Side-chain variants of a minibinder directed at Veillonella ThiS

The site considered here on the sulfur carrier protein ThiS from Veillonella poses a mixed chemical problem. Nonpolar side chains on its strands and loops lie among lysines and glutamates, beside a glycine-rich tail that offers little but backbone. A binder has to cover the nonpolar surface while leaving the polar groups either hydrated or paired.

Target sequence: MDLIVNGEPKQVSNEQLHLVLNELGYTGKHFVVELNGEILSKETYTTTKLTAADRLEIVSFVGGG

Starting binder, 88 residues: MSAEMTEKVFDVFVDVTILLAKMKGEGRLDVEKAVREVAKEYGLSEDITKVFIEVFKEYLERNGGRIRFATLKEAEKLLFRKVEELLQ

Computed backbone of the complex, before any changes:
Amino acid sequence: MDLIVNGEPKQVSNEQLHLVLNELGYTGKHFVVELNGEILSKETYTTTKLTAADRLEIVSFVGGG
Amino acid sequence: MSAEMTEKVFDVFVDVTILLAKMKGEGRLDVEKAVREVAKEYGLSEDITKVFIEVFKEYLERNGGRIRFATLKEAEKLLFRKVEELLQ
């Protein structure tokens, strides 16, 4: 499915948010996720299903920036 | 600054950001309350806790009371710099 990730089109093979995050390389715990303008609580990552053209903004904090 | 403290600072920064967004959406935004709640959970010292409060208060003031992903990394960098200066 096709998503917009940090302003860029990305193709992913999963539709569940936590799997998509892992597929995109977000495997630690130091990032914040915004889906279609809403900052998500971490407990929703395993229950959130993405649809085509969803907008993900992800800010990762590794090595102090 | 030790790897353990670095990890803790990241953990607290992320958790405060999320809690502030939740508080904002509920109409109960309170930076000091959010920071102290998270800092207590992680056992953060009072000196470091005050740095987080100062940084997040200034951040929100500069960003119109909103969390903006475009400027979050700058806040994180400033926070780390201030914590490192405190700990020397």

All structures and outcomes described here come from computation, and none from experiment. In the starting model, the binder meets the target through helix 1, helix 4 and the loop residue I67. Each round applies one or two swaps to the best design so far and is judged against it. Swaps always refer to binder positions.

Round 1. The predicted result of F13I/I67L is essentially unchanged binding. In helix 1, I13 rests on target F61 as the phenylalanine did, and in the loop L67 keeps the contact with target I39. Both positions stay nonpolar, which may be enough for these partners. The salt bridge from binder D15 to target K42 disappears without evident net cost. The starting design is retained.

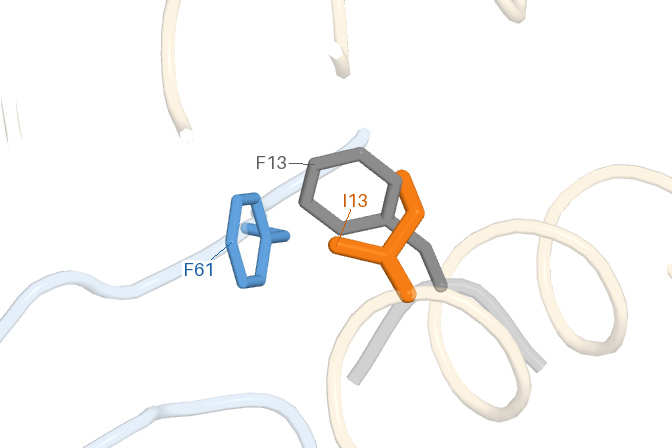
F13I beside target F61, with the old side chain in gray, the new one in orange and the target in blue. Dashes in these pictures mark polar contacts in a single prediction; the text follows the consensus of the predictions, so the two can differ.

Round 2. The V14Y mutant is classed as lowering predicted affinity. The original valine in helix 1 sits against target H30, V32 and F61. The variant cannot be placed reliably on the target, so its contacts are unknown, but a phenol ring is plausibly too large for the space that valine fills. V14 stays.

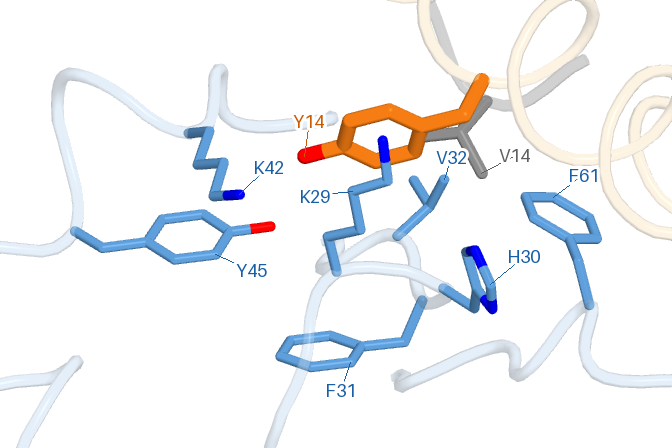
V14Y with the surrounding target residues, including H30, V32 and F61.

Round 3. Against the target, I18Y/K77H is predicted to perform worse than the best design so far. Beforehand, I18 in helix 1 lies against target S41 and K42, while K77 in helix 4 has no consistent partner. The variant yields no dependable binding geometry. Added bulk at position 18 is the likelier cause, since that residue is in the interface, but the two swaps are not separated. Neither is kept.

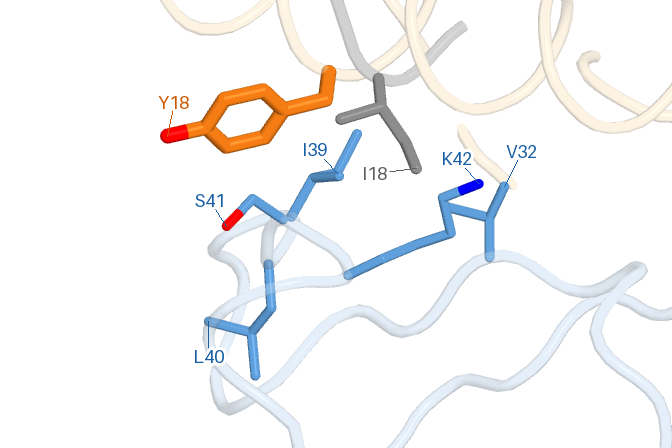
I18Y near target V32, I39, L40, S41 and K42.

Round 4. The F10L swap greatly enhances predicted affinity for the target. Leucine at this helix 1 position touches the same target residues as phenylalanine: H30, F61, V62 and G63. The gains appear in helix 4, where binder E76 now hydrogen-bonds to the backbone of target V62 and G63, and binder F80 meets target G63. Binder T17 loses its contact with target V32. A reasonable inference is that the smaller side chain preserves the nonpolar packing while letting the target's tail settle against helix 4. F10L is carried forward.

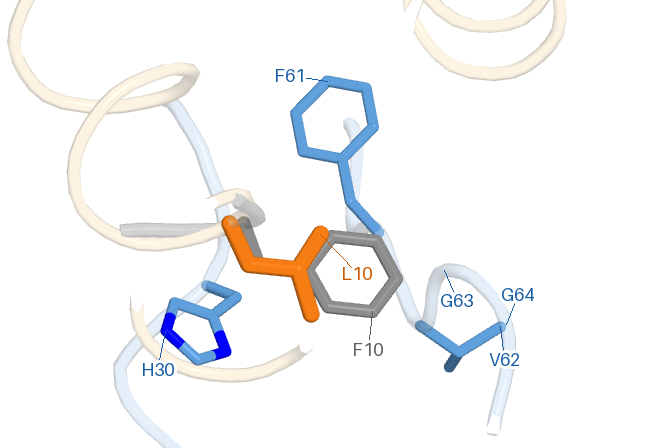
F10L with target H30 and the segment from F61 to G64.

Round 5. For E7D/G25R, the computed verdict is improved binding. Both positions are in helix 1. The shorter D7 keeps the salt bridge to target K29 but no longer lies against target H30. Where glycine made no lasting contact, R25 runs alongside target E38, forms a salt bridge with it and hydrogen-bonds to the backbone of target I39. Binder T17 also regains target V32. Arginine's reach and positive charge suit this acidic loop and may explain the gain, although neither swap is tested alone. Both are carried forward.

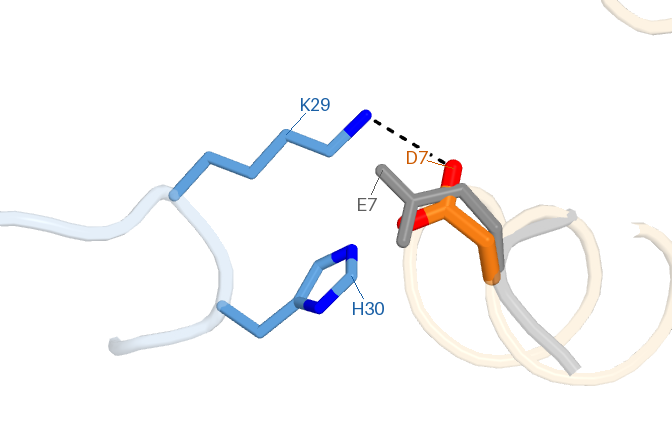
E7D next to target K29 and H30.

Round 6. D11T is classed as neutral for predicted affinity. Threonine in this helix 1 position keeps the hydrogen bond to target H30 but, lacking a charge, gives up the salt bridge to target K29. Binder D7 adds packing and a hydrogen bond with target H30, binder V14 picks up target V32, and binder F69 loses target V33. Because D7 also pairs with the target lysine, a second carboxylate may be dispensable. D11 is retained.

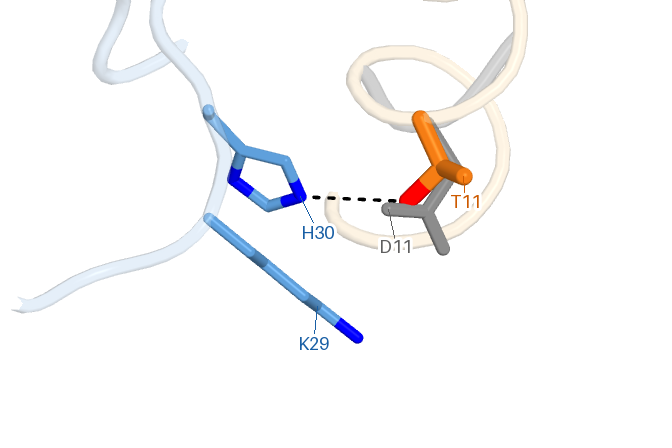
D11T with target K29 and H30.

Round 7. The V14L variant is predicted to perform far worse than the best design so far. Leucine touches target V32 as well as the valine's current partners, H30 and F61. Elsewhere, however, binder D15 loses its salt bridge to target K42, and binder T17 and F69 part from target V32 and I58, respectively. Taken with V14Y, this suggests a tight space in which even one extra carbon displaces neighboring parts of the interface. The swap is dropped.

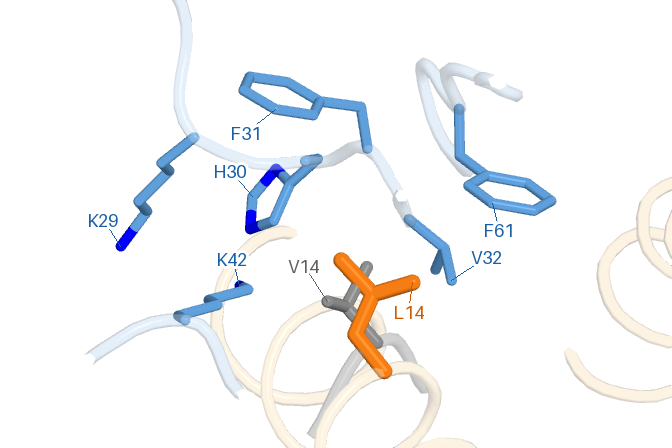
V14L among target residues including H30, V32, K42 and F61.

Round 8. The F69A swap enhances modelled affinity for the target. In helix 4, the phenylalanine spreads across target V32, V33, E34, I39, E57, I58 and V59. Alanine touches only E34 and E57 of these, and its backbone hydrogen-bonds to E34. Binder L72 now reaches target V32, which binder T17 releases, and binder K73 hydrogen-bonds to the backbone of target S60. Removing the ring may let helix 4 seat more favorably on the strands, so a side chain with many neighbors is not necessarily a helpful one. F69A is carried forward.

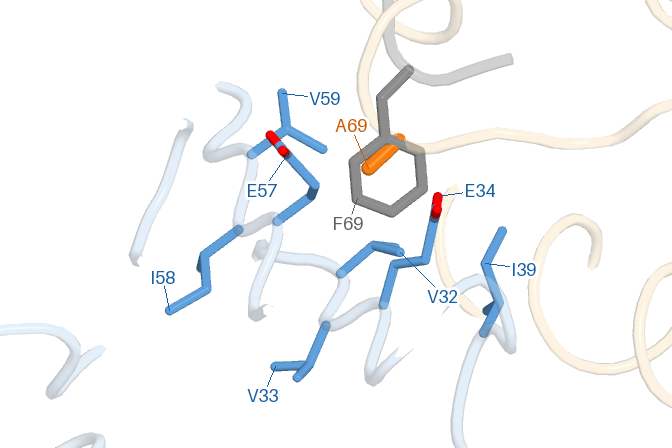
F69A facing target residues including V32, E34, E57 and V59.

Round 9. The net prediction for R25Q is that binding is about the same. Glutamine in helix 1 hydrogen-bonds to target E38, replacing the arginine's packing and salt bridge there, and the bond to the target I39 backbone is lost. A neutral polar partner for E38 thus appears sufficient, which argues against charge alone explaining round 5. R25 remains.

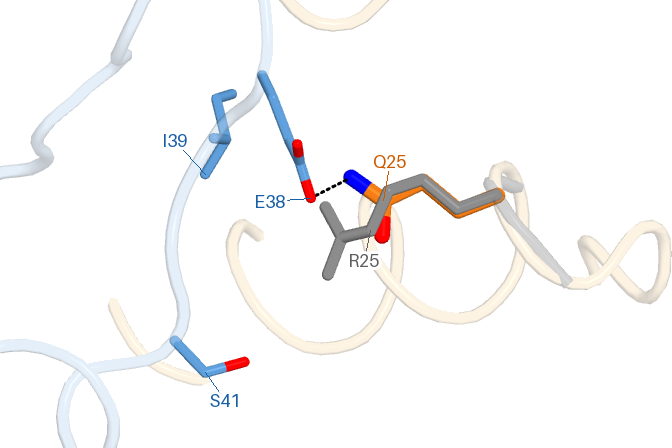
R25Q near target E38, I39 and S41.

Round 10. L72W is classed as strongly reducing predicted affinity. The leucine in helix 4 contacts both V32 and F61 of the target, whereas tryptophan only grazes F61. Binder V14 also loses target F61, and binder A69 no longer rests on target E34 and E57. The indole probably cannot fit where leucine does and so disturbs the seating of both helices. L72 is kept.

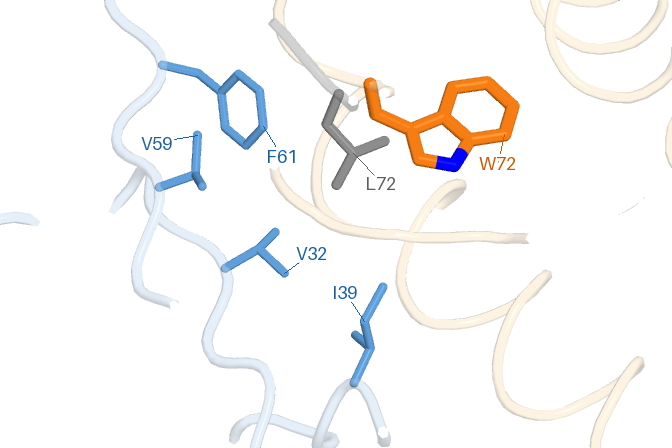
L72W with target V32, I39, V59 and F61.

Round 11. Against the target, D11S is predicted to perform on par with the best design so far. Like threonine, serine holds the hydrogen bond to target H30 and forfeits the salt bridge to target K29, while binder D7 again adds packing and a hydrogen bond with H30. The repeated pattern supports the idea that these helix 1 neighbors compensate for each other. The swap is not adopted.

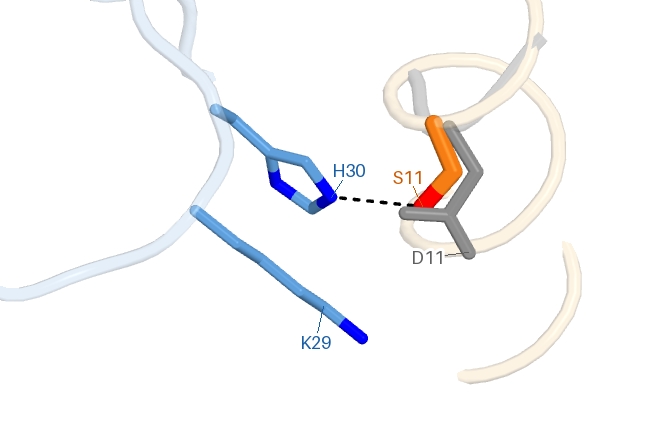
D11S beside target K29 and H30.

Round 12. The F13L swap is neutral with respect to computed affinity. Leucine maintains the helix 1 contact with target F61. Binder V14 and T17 gain target V32 and binder L72 gains target V59, while binder A69 loses its packing against target E34. As in round 1, an aliphatic side chain seems to serve as well as an aromatic one here. F13 stays.

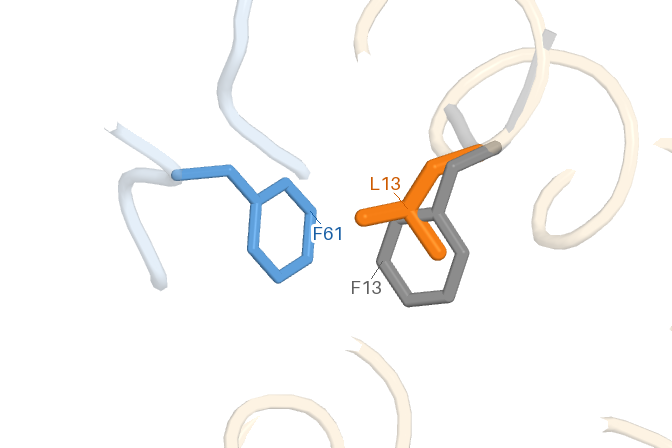
F13L next to target F61.

Round 13. For D15L, the modelled outcome is no appreciable change in binding. By this stage the helix 1 aspartate makes only marginal contact with target K42, and leucine finds no regular partner. There is apparently little to lose by removing the charge and little nonpolar surface to gain. D15 is retained.

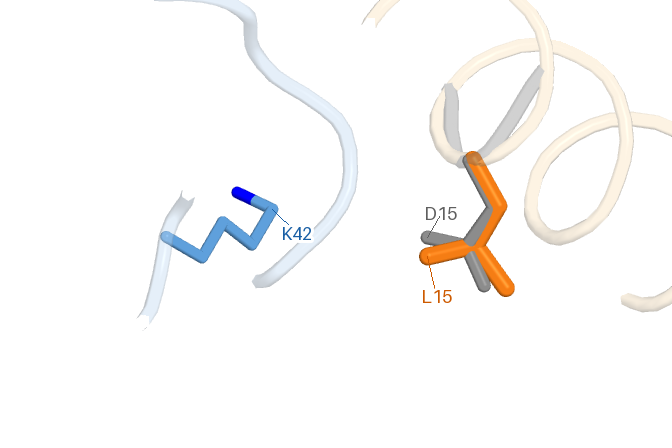
D15L and target K42.

Round 14. The double mutant T17V/A69V falls in the neutral class for predicted affinity. In helix 1, threonine only brushes target V32 and I39, whereas V17 sits against V32. In helix 4, V69 keeps the alanine's contacts, including the backbone hydrogen bond to target E34, and adds target V32, I58 and V59. The backbone of binder D11 also gains a hydrogen bond to target H30. The contacts do not explain why these additions bring no benefit, and opposing effects of the two swaps cannot be excluded. Neither is kept.

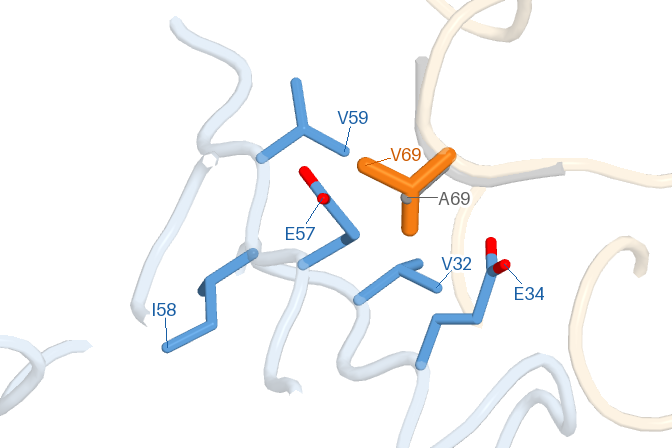
A69V with target V32, E34, E57, I58 and V59.

Round 15. The E76H variant is expected to bind about as well as the best design so far. Histidine in helix 4 still lies against target F61 and hydrogen-bonds to the backbone of target V62, but the bond to G63 is lost. Binder L10 and V14 lose target G63 and F61, respectively, while binder T17 gains target V32. Hydrogen bonding to the tail may matter more here than negative charge. E76 remains.

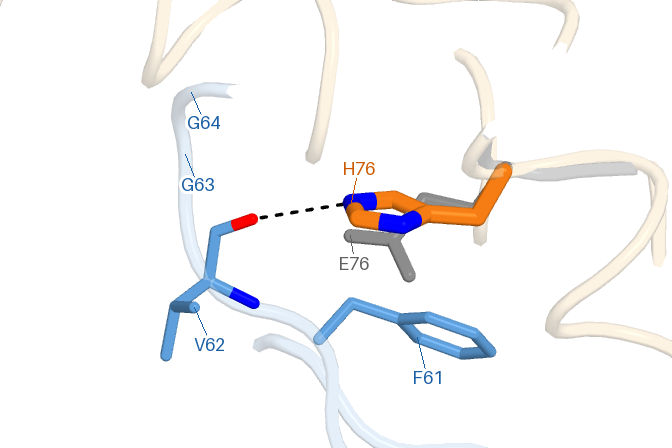
E76H alongside target F61, V62, G63 and G64.

Round 16. The E84I swap leaves predicted affinity much as it was. The helix 4 glutamate scarcely reaches the target's terminal G64, and isoleucine makes no persistent contact, consistent with a position at the margin of the interface. The swap is not adopted.

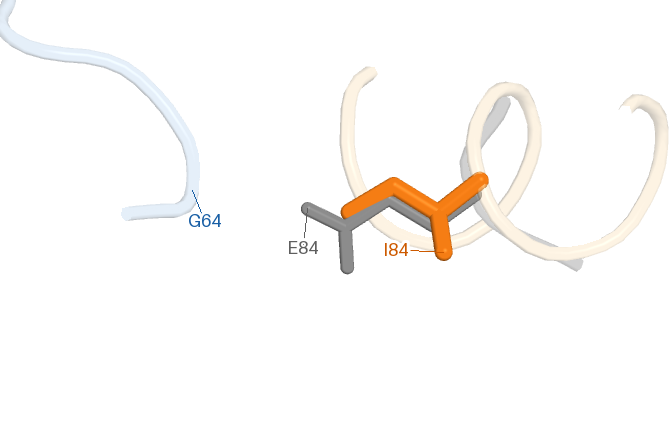
E84I and target G64.

The best design of the series is E7D/F10L/G25R/F69A. It is predicted to bind far better than the starting design, and its interface is modelled with confidence.

Final sequence: MSAEMTDKVLDVFVDVTILLAKMKREGRLDVEKAVREVAKEYGLSEDITKVFIEVFKEYLERNGGRIRAATLKEAEKLLFRKVEELLQ

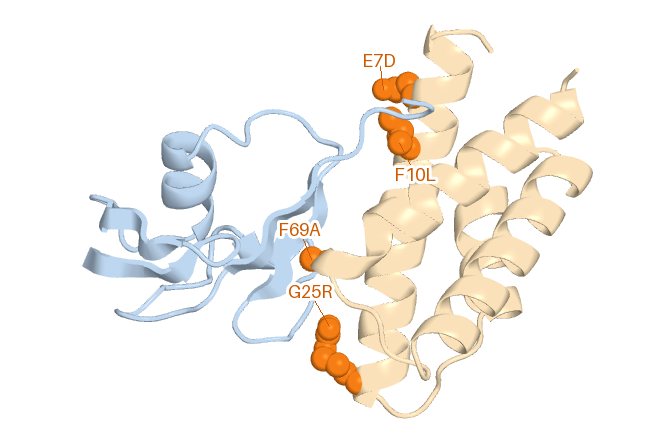
The final complex, with the target in pale blue, the binder in pale orange and the side chains that differ from the start as orange spheres.

Overall, the predictions favor a closely fitted nonpolar center in which binder L10, F13, V14 and L72 surround target F61. Leucine is much preferred to phenylalanine at position 10, valine is the best of the residues tried at 14, and leucine suits 72, while position 13 accepts aromatic or aliphatic side chains. Binder I18, A21 and I67 extend the packing to the target stretch from I39 to K42. At binder position 69, alanine is favored over phenylalanine, and valine is tolerated alongside T17V.

Around this center, the models favor polar partners, with more latitude in their identity. These are an acid at binder position 7 for target K29, a hydrogen-bonding group at 11 for target H30, and arginine or glutamine at 25 for target E38. In the final model, binder R68 pairs with target E34, binder K73 and E76 bond to the target backbone at S60, V62 and G63, and binder F80 covers the terminal glycines. Nonpolar swaps at binder positions 15 and 84 offer no predicted gain. The main thing to avoid is added bulk at binder positions 14 and 72, and possibly at 18.